Side-chain replacements in a minibinder against a bacterial anti-sigma factor antagonist

The target is a bacterial anti-sigma factor antagonist, a type of protein that helps regulate transcription.

Target sequence: MLEINIKGNSDFSMCRPSGEIDAYTVDEFRDALSSLATVSKLLIDLSDVPFMDSAGLGALIGSIRKAGENNGQIVVSCERESLLGLLKTTGFDQIVTVTESVNDALDVLGESQDR

Starting binder, 94 residues: SRKQIINLIQELIDLIEFYMDIQEKGGKVPDSMKRILLQALEHLMKAVPDDEELRRLMEKVQELLRNDADDDVITEAMEELIEYLEEKLEELQQ

The predicted pose of the binder on its target:
């Protein structure tokens, strides 16, 4: 089961999936990211994702490409070492900024969770 | 199933576009991602065994990737494959 928490507006949104992203759940993930395709600044926080297969990587790639088409800024944060390692070994950090914490991602985007 | 085939096609398109994005930026696609792409190609071929044109296009990309062909040659083959995949996707989603 995949739950997806989305917060924000058209200027800045945070997307936080919770659960495994694989062939069985990827449609939910892809739909959520599609709804955010025109947001100016997007933070995708993968810290509650324990596992992602190639379908999940594909959906993430599609989101990053659509953000680029809309001149949006996107950052991915991932505190979990196993998934962070997957993103690095597959070359994901060549196409998008990947940070090890949400706070670092917020700094890259120039945003803050609190006042 | 039809839904499974749609998802495999979408996955393959996304992975191919990733490959081309790294190449456009002058980067190098890691071997681990090339292996993932080769596996995605094989999965789709097994799911749609009767589409000879799709098999021809996918086998061409597989051969080029396995032999470390020039980036321009790989990209051209991938563009041909993506055009066919997008047409197939439209047919399946009608």
């Amino acid at each position: 089961m995949l739950e997806i928490n989305i917060k924000g507006n058209s200027d800045f949104s945070m997307c936080r999936p919770s659960g495994e992203i694989d062939a069985y759940t990827v449609d939910e993930f892809r739909d959520a990211l599609s709804s955010l395709a025109t947001v100016s600044k997007l933070l995708i926080d993968l810290s509650d994702v324990p596992f992602m297969d190639s379908a999940g990587l594909g959906a993430l790639i599609g989101s990053i490409r659509k953000a680029g088409e809309n001149n949006g800024q996107i950052v991915v944060s991932c505190e979990r070492e196993s998934l962070l390692g997957l993103l690095k070994t597959t070359g994901f950090d060549q196409i998008v900024t990947v940070t090890e914490s949400v706070n670092d991602a917020l700094d890259v985007l120039g945003e803050s969770q609190d006042r | 199933s039809r839904k499974q085939i749609i998802n495999l096609i979408q996955e393959l398109i996304d992975l191919i576009e990733f490959y081309m994005d790294i190449q456009e930026k002058g980067g190098k696609v890691p071997d681990s991602m090339k292996r993932i792409l080769l596996q995605a190609l094989e999965h789709l071929m097994k799911a749609v065994p009767d589409d000879e044109e799709l098999r021809r296009l996918m086998e061409k990309v597989q051969e080029l990737l396995r032999n470390d062909a020039d980036d321009d040659v790989i990209t051209e083959a991938m563009e041909e494959l993506i055009e066919y995949l997008e047409e197939k996707l439209e047919e399946l989603q009608q």

The site is mostly helical. It includes target D27, R30 and R65, which are charged, a stretch from D53 to G62 rich in small side chains, and a patch from T89 to I95. The starting binder's first helix forms salt bridges with those charged residues and sets its F18 against target I61, G91, F92 and I95. A loop and the second helix cover target T89 and T90.

All structures, and every gain, loss or neutral effect described here, are computed rather than measured. Each step alters the current lead, the best design so far, and is compared with it. Replacements made together share one outcome.

Step 1. Replacing Q with R at position 10 and L with E at position 15 is expected to lower affinity. Binder Q10 only grazes target R30, and the arginine brings a second positive charge beside it. Binder E15 loses the leucine's light contact with target I61. Repulsion and a charge near a nonpolar surface are both plausible costs.

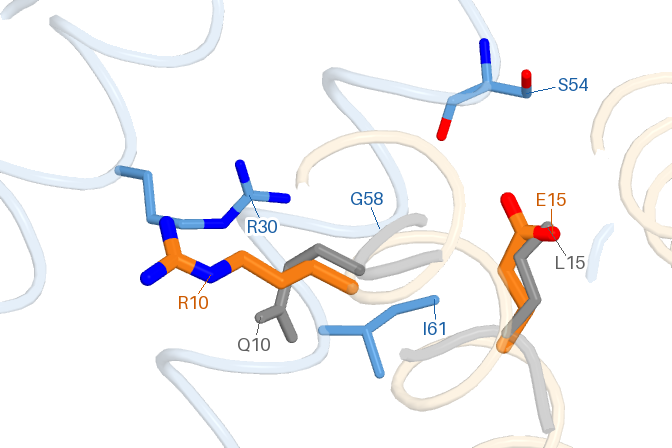
Q to R at position 10 and L to E at position 15 near target R30, S54 and I61, with old side chains gray, new ones orange and target residues blue. Here and below, any dashes link polar atoms that lie close in one sampled model; the description keeps to bonds found in a majority of the models.

Step 2. With L to M at position 15, E to K at position 17 and P to F at position 30, binding is expected to decrease sharply. Binder K17 turns a salt bridge with target R65 into a meeting of positive charges, a likely penalty. Binder M15 rests against target S54, while F30 reaches only T89 of the target's T89 to G91 turn, which the proline covered.

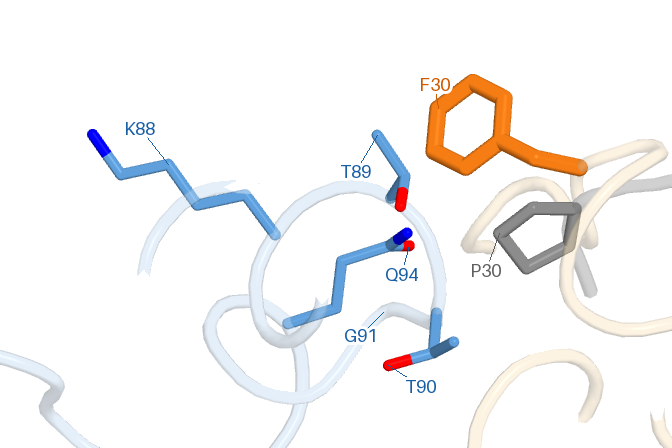
P to F at position 30 beside target T89, T90 and G91.

Step 3. Incorporating E to Q at position 11, L to M at position 15 and P to G at position 30 greatly reduces predicted affinity. Binder Q11 loses the glutamate's hydrogen bond to target S54, which M15 now touches. Glycine, flexible and without a side chain, leaves the target's turn almost uncovered, and binder S32 loses its hydrogen bond to the backbone of target T89.

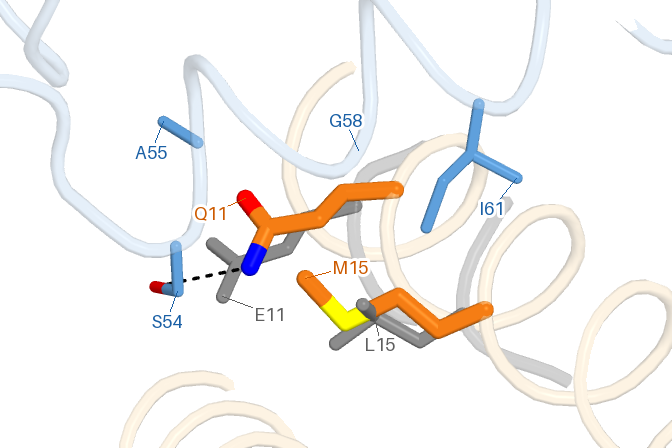
E to Q at position 11 and L to M at position 15 near target S54 and A55.

Step 4. Replacing D with E at position 14, F with P at position 18 and K with P at position 25 is expected to lower affinity sharply. No reliable bound arrangement emerges. Proline cannot donate a backbone hydrogen bond, so placing two in the first helix probably distorts it, besides removing the ring that lay against target I61 and F92.

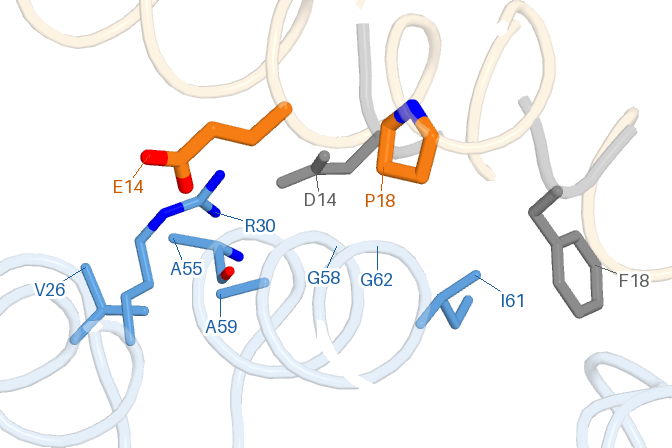
D to E at position 14 and F to P at position 18 near target R30, G58 and I61.

Step 5. With D to T at position 14, I to S at position 22 and K to V at position 25, binding is expected to decrease. Binder T14 meets target I61 but gives up the salt bridge to target R30, and neither S22 nor V25 holds a contact. The binder shifts, also losing the bridge between its K3 and target D27.

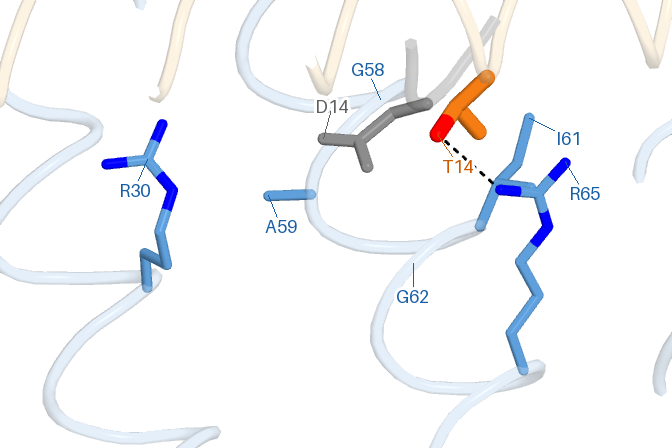
D to T at position 14 near target R30, G58 and I61.

Step 6. Incorporating E to L at position 11, F to V at position 18 and I to S at position 36 greatly reduces predicted affinity. The complex cannot be modelled with confidence, so any explanation is tentative. Leucine cannot make the hydrogen bond to target S54, and valine and serine both offer less nonpolar surface than the residues they replace.

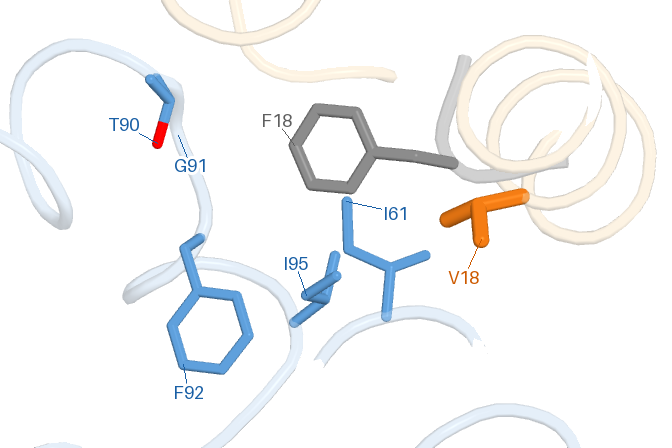
F to V at position 18 near target I61, F92 and I95.

Step 7. Replacing D with H at position 14 and P with S at position 30 is expected to lower affinity. Binder H14 trades the salt bridge with target R30 for a hydrogen bond to the backbone of target G58. Binder S30 bonds to the backbone of target T89, but S32 stops doing so and the proline's broader contact disappears. These exchanges apparently do not repay the losses.

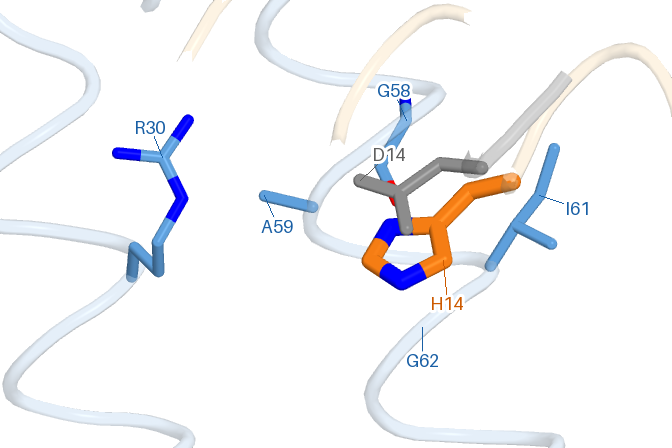
D to H at position 14 near target R30, G58 and G62.

Step 8. With D to N at position 14 and F to L at position 18, binding is expected to decrease. Binder N14 bonds to the backbone of target G58 and touches target I61, but cannot form a salt bridge with target R30. Binder L18 keeps target I61 and I95 while losing G91 and F92. Either loss could contribute.

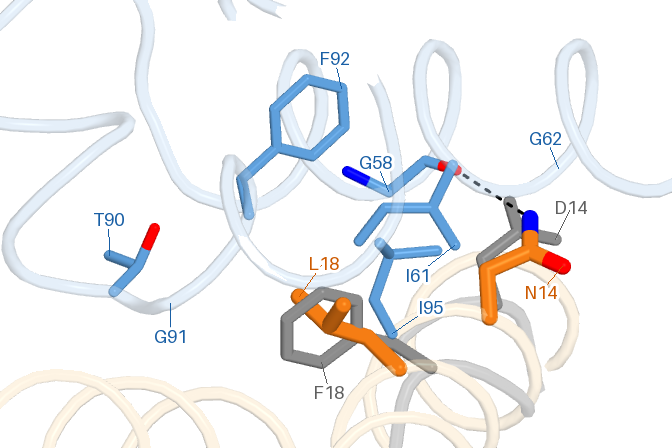
D to N at position 14 and F to L at position 18 near target G58, I61 and F92.

Step 9. Incorporating D to N at position 14, D to E at position 21 and H to Y at position 43 boosts predicted affinity, and this design becomes the current lead. Binder N14 again bonds to the backbone of target G58, but now binder E11 takes over the bridge to target R30. Binder Y43 lies against target A23 and D53 and hydrogen-bonds to D53, where histidine made no lasting contact. These gains may outweigh the loss of the bridge from position 21 to target R65.

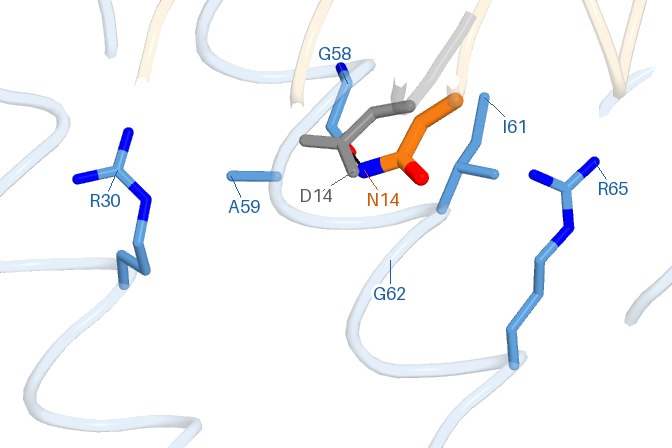
D to N at position 14 near target R30, G58 and I61.

Step 10. Replacing N with D at position 7, E with D at position 11 and P with S at position 30 is expected to raise affinity, and all three are carried forward. Binder D7 exchanges a hydrogen bond to target D27 for a salt bridge with target R30, which D11 also engages. This pairing plausibly outweighs repulsion between binder D7 and target D27. Binder S30 bonds to the backbone of target T89, as in step 7, where the outcome was the opposite.

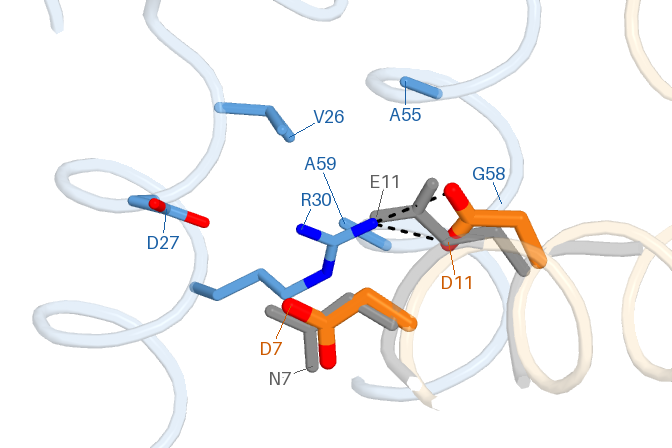
N to D at position 7 and E to D at position 11 near target D27 and R30.

Step 11. With F to L at position 18 and E to P at position 21, binding is expected to stay about level, and the current lead is retained. Binder L18 preserves most of the ring's contacts, including target I61, F92 and I95. Proline removes the bridge that binder E21 makes to target R65 in the current lead, suggesting that this bridge is dispensable or its loss is offset.

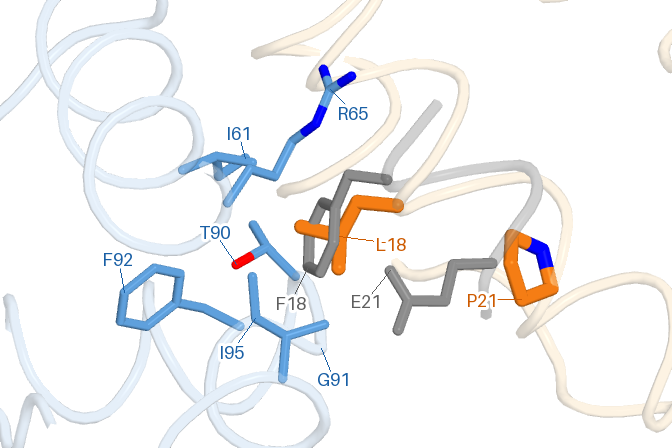
F to L at position 18 and E to P at position 21 near target I61, R65 and I95.

Step 12. Incorporating I to L at position 22, S to D at position 32 and Y to V at position 43 reduces predicted affinity. Binder L22 still touches target G91 and Q94, and D32 keeps a hydrogen bond to target T89. The clearest loss is at position 43, where valine, short and lacking a hydroxyl, no longer reaches target A23 or D53.

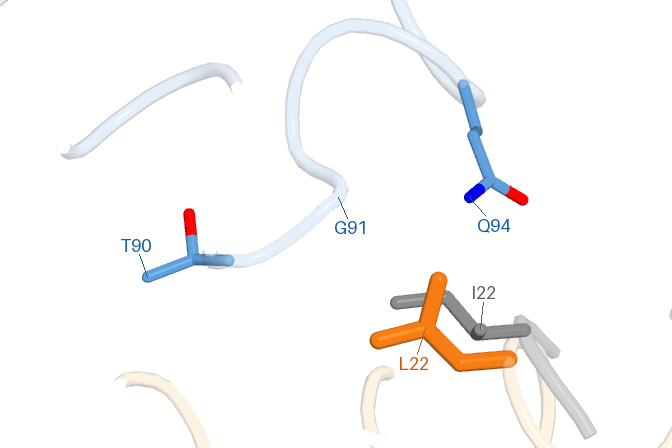
I to L at position 22 beside target G91 and Q94.

Step 13. Replacing K with H at position 3, F with Q at position 18 and I with Y at position 36 is expected to lower affinity sharply. Binder H3 drops the current lead's salt bridge to target D27. Binder Q18 gains hydrogen bonds but loses target F92 and I95, probably a poor exchange in a nonpolar patch. Binder Y36 extends beyond target S54 and L57 to M52, D53 and L86 without rescuing the design.

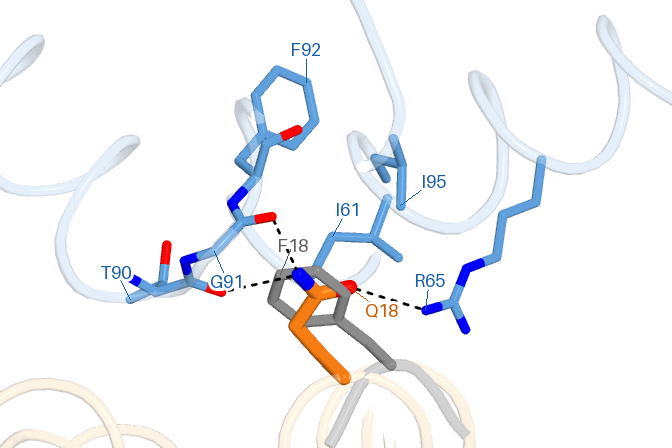
F to Q at position 18 near target I61, T90 and F92.

Step 14. With L to H at position 15, E to Q at position 17 and F to Q at position 18, binding is expected to decrease sharply. Binder H15 keeps the leucine's contacts and bonds to the backbone of target S54. Neutral Q17 loses the bridge to target R65, and Q18 again loses target F92 and I95. Lost charge pairing and added polarity may both matter.

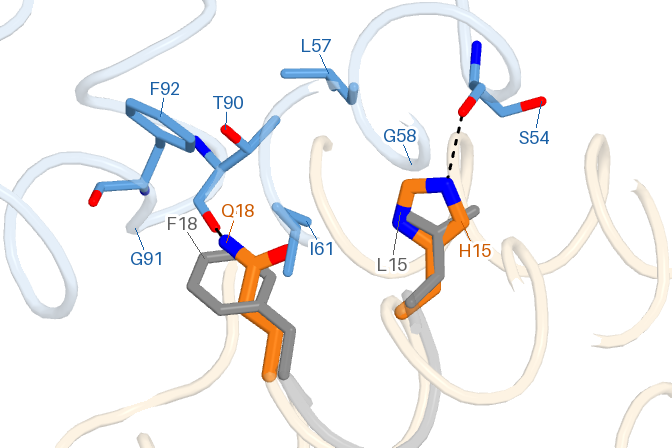
L to H at position 15 and F to Q at position 18 near target S54, L57 and I61.

Step 15. Incorporating D to P at position 11, E to K at position 21 and I to D at position 36 greatly reduces predicted affinity. The binder has no dependable placement. Plausible causes are a proline within the helix, a lysine near target R65 and an acid where isoleucine met target L57.

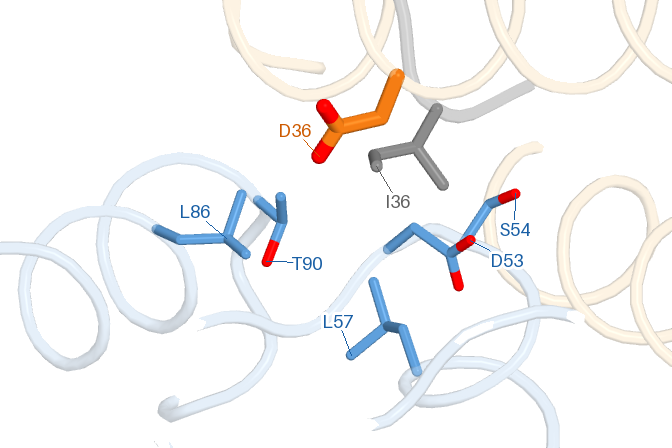
I to D at position 36 near target D53, S54 and L57.

Step 16. Replacing F with L at position 18 and S with A at position 32 is expected to raise affinity, and both enter the current lead. Binder L18 sits against target I61, G91 and I95, releasing T90 and F92. Binder A32 gives up a hydrogen bond to target T89 and only skims that region. The contacts do not explain the gain, although both new residues favor helix formation.

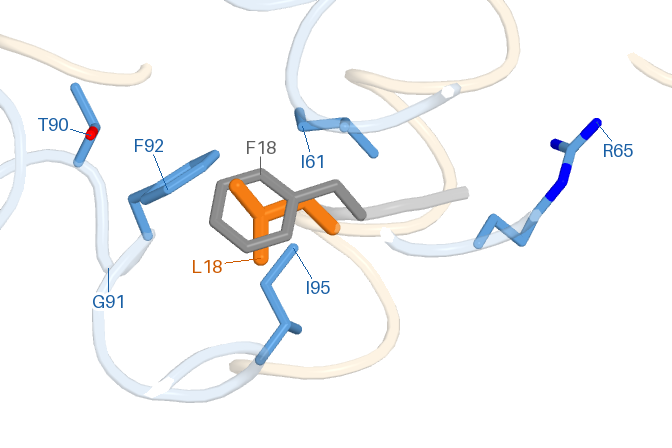
F to L at position 18 near target I61, G91 and I95.

Step 17. With L to Q at position 18, E to Q at position 21 and M to H at position 33, binding is expected to decrease sharply. Binder Q18 bonds to the backbone of target T90 and G91 but leaves target I61. Position 21 stays peripheral, and binder H33 touches target T90 as methionine did. The loss is consistent with position 18 needing a nonpolar side chain.

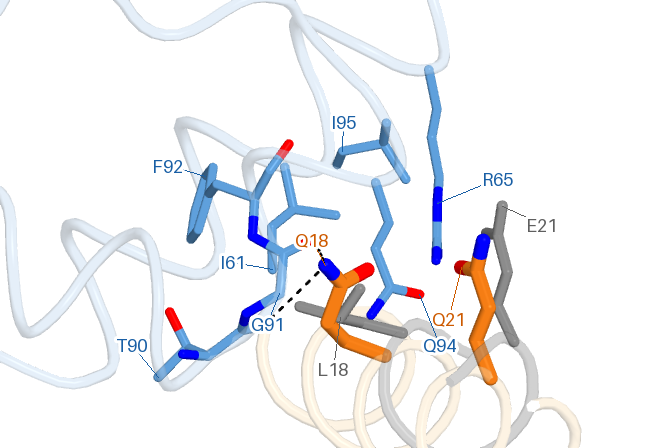
L to Q at position 18 and E to Q at position 21 near target I61, R65 and I95.

Step 18. Incorporating A to V at position 32 and Q to Y at position 39 greatly reduces predicted affinity. Binder V32 gains contact with target T89. However, Y39 makes none of the glutamine's contacts with target D53 and S54, including its hydrogen bonds to S54, and binder Y43 loses its bond to target D53. Disruption of this polar network is the likelier cause.

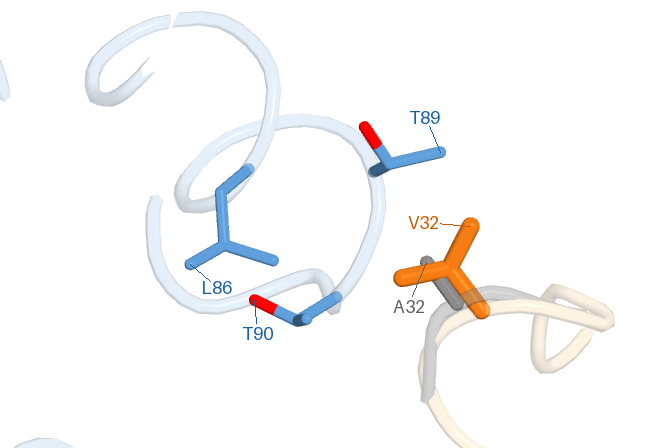
A to V at position 32 beside target L86, T89 and T90.

Step 19. Replacing D with E at position 11, L with H at position 18 and M with H at position 33 is expected to lower affinity. Binder E11 keeps the bridge to target R30, H33 stays against target T90, and H18 retains the leucine's partners while bonding to the T90 backbone. Lost contacts do not explain the result, but burying polar histidines may be costly.

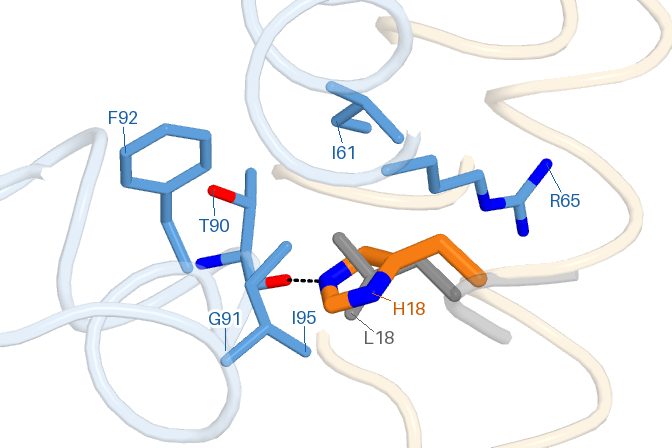
L to H at position 18 near target I61, T90 and I95.

The best design overall comes from step 16 and is predicted to bind far better than the start, with a confidently modelled interface. It carries D7, D11, N14, L18, E21, S30, A32 and Y43 from steps 9, 10 and 16.

Final binder: SRKQIIDLIQDLINLIELYMEIQEKGGKVSDAMKRILLQALEYLMKAVPDDEELRRLMEKVQELLRNDADDDVITEAMEELIEYLEEKLEELQQ

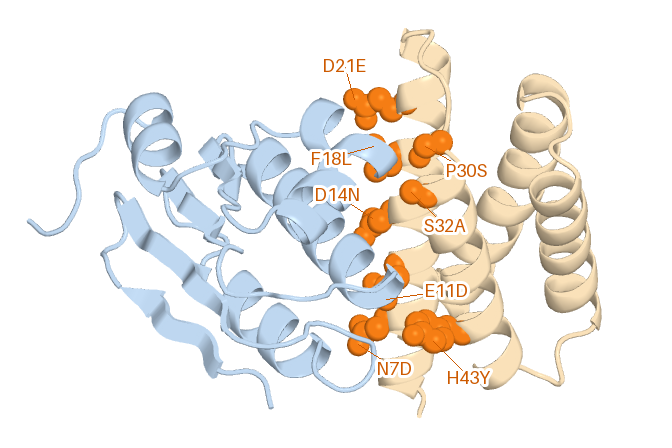
The final complex, with the target pale blue, the binder pale orange and side chains that differ from the start as orange spheres.

Although no replacement is tested alone, the predictions favor complementary charges along the binder's first helix: K3 for target D27, acids at positions 7 and 11 for target R30, and E17 for target R65. Binder N14 suits the backbone of target G58, provided another residue pairs with R30. Position 18 favors leucine or phenylalanine against target I61 and I95, supported by binder L15, M33 and I36 on neighboring surfaces. Binder Q39 and Y43 supply hydrogen bonds to target S54 and D53. Near target T89, the favored combination is serine at position 30 and alanine at position 32.

The predictions disfavor positive charges facing the target's arginines, polar residues at positions 15, 18 and 36, and loss of the glutamine at position 39 or the tyrosine at position 43. Proline is best avoided in the first helix at positions 11, 18 and 25, though it appears tolerated at position 21.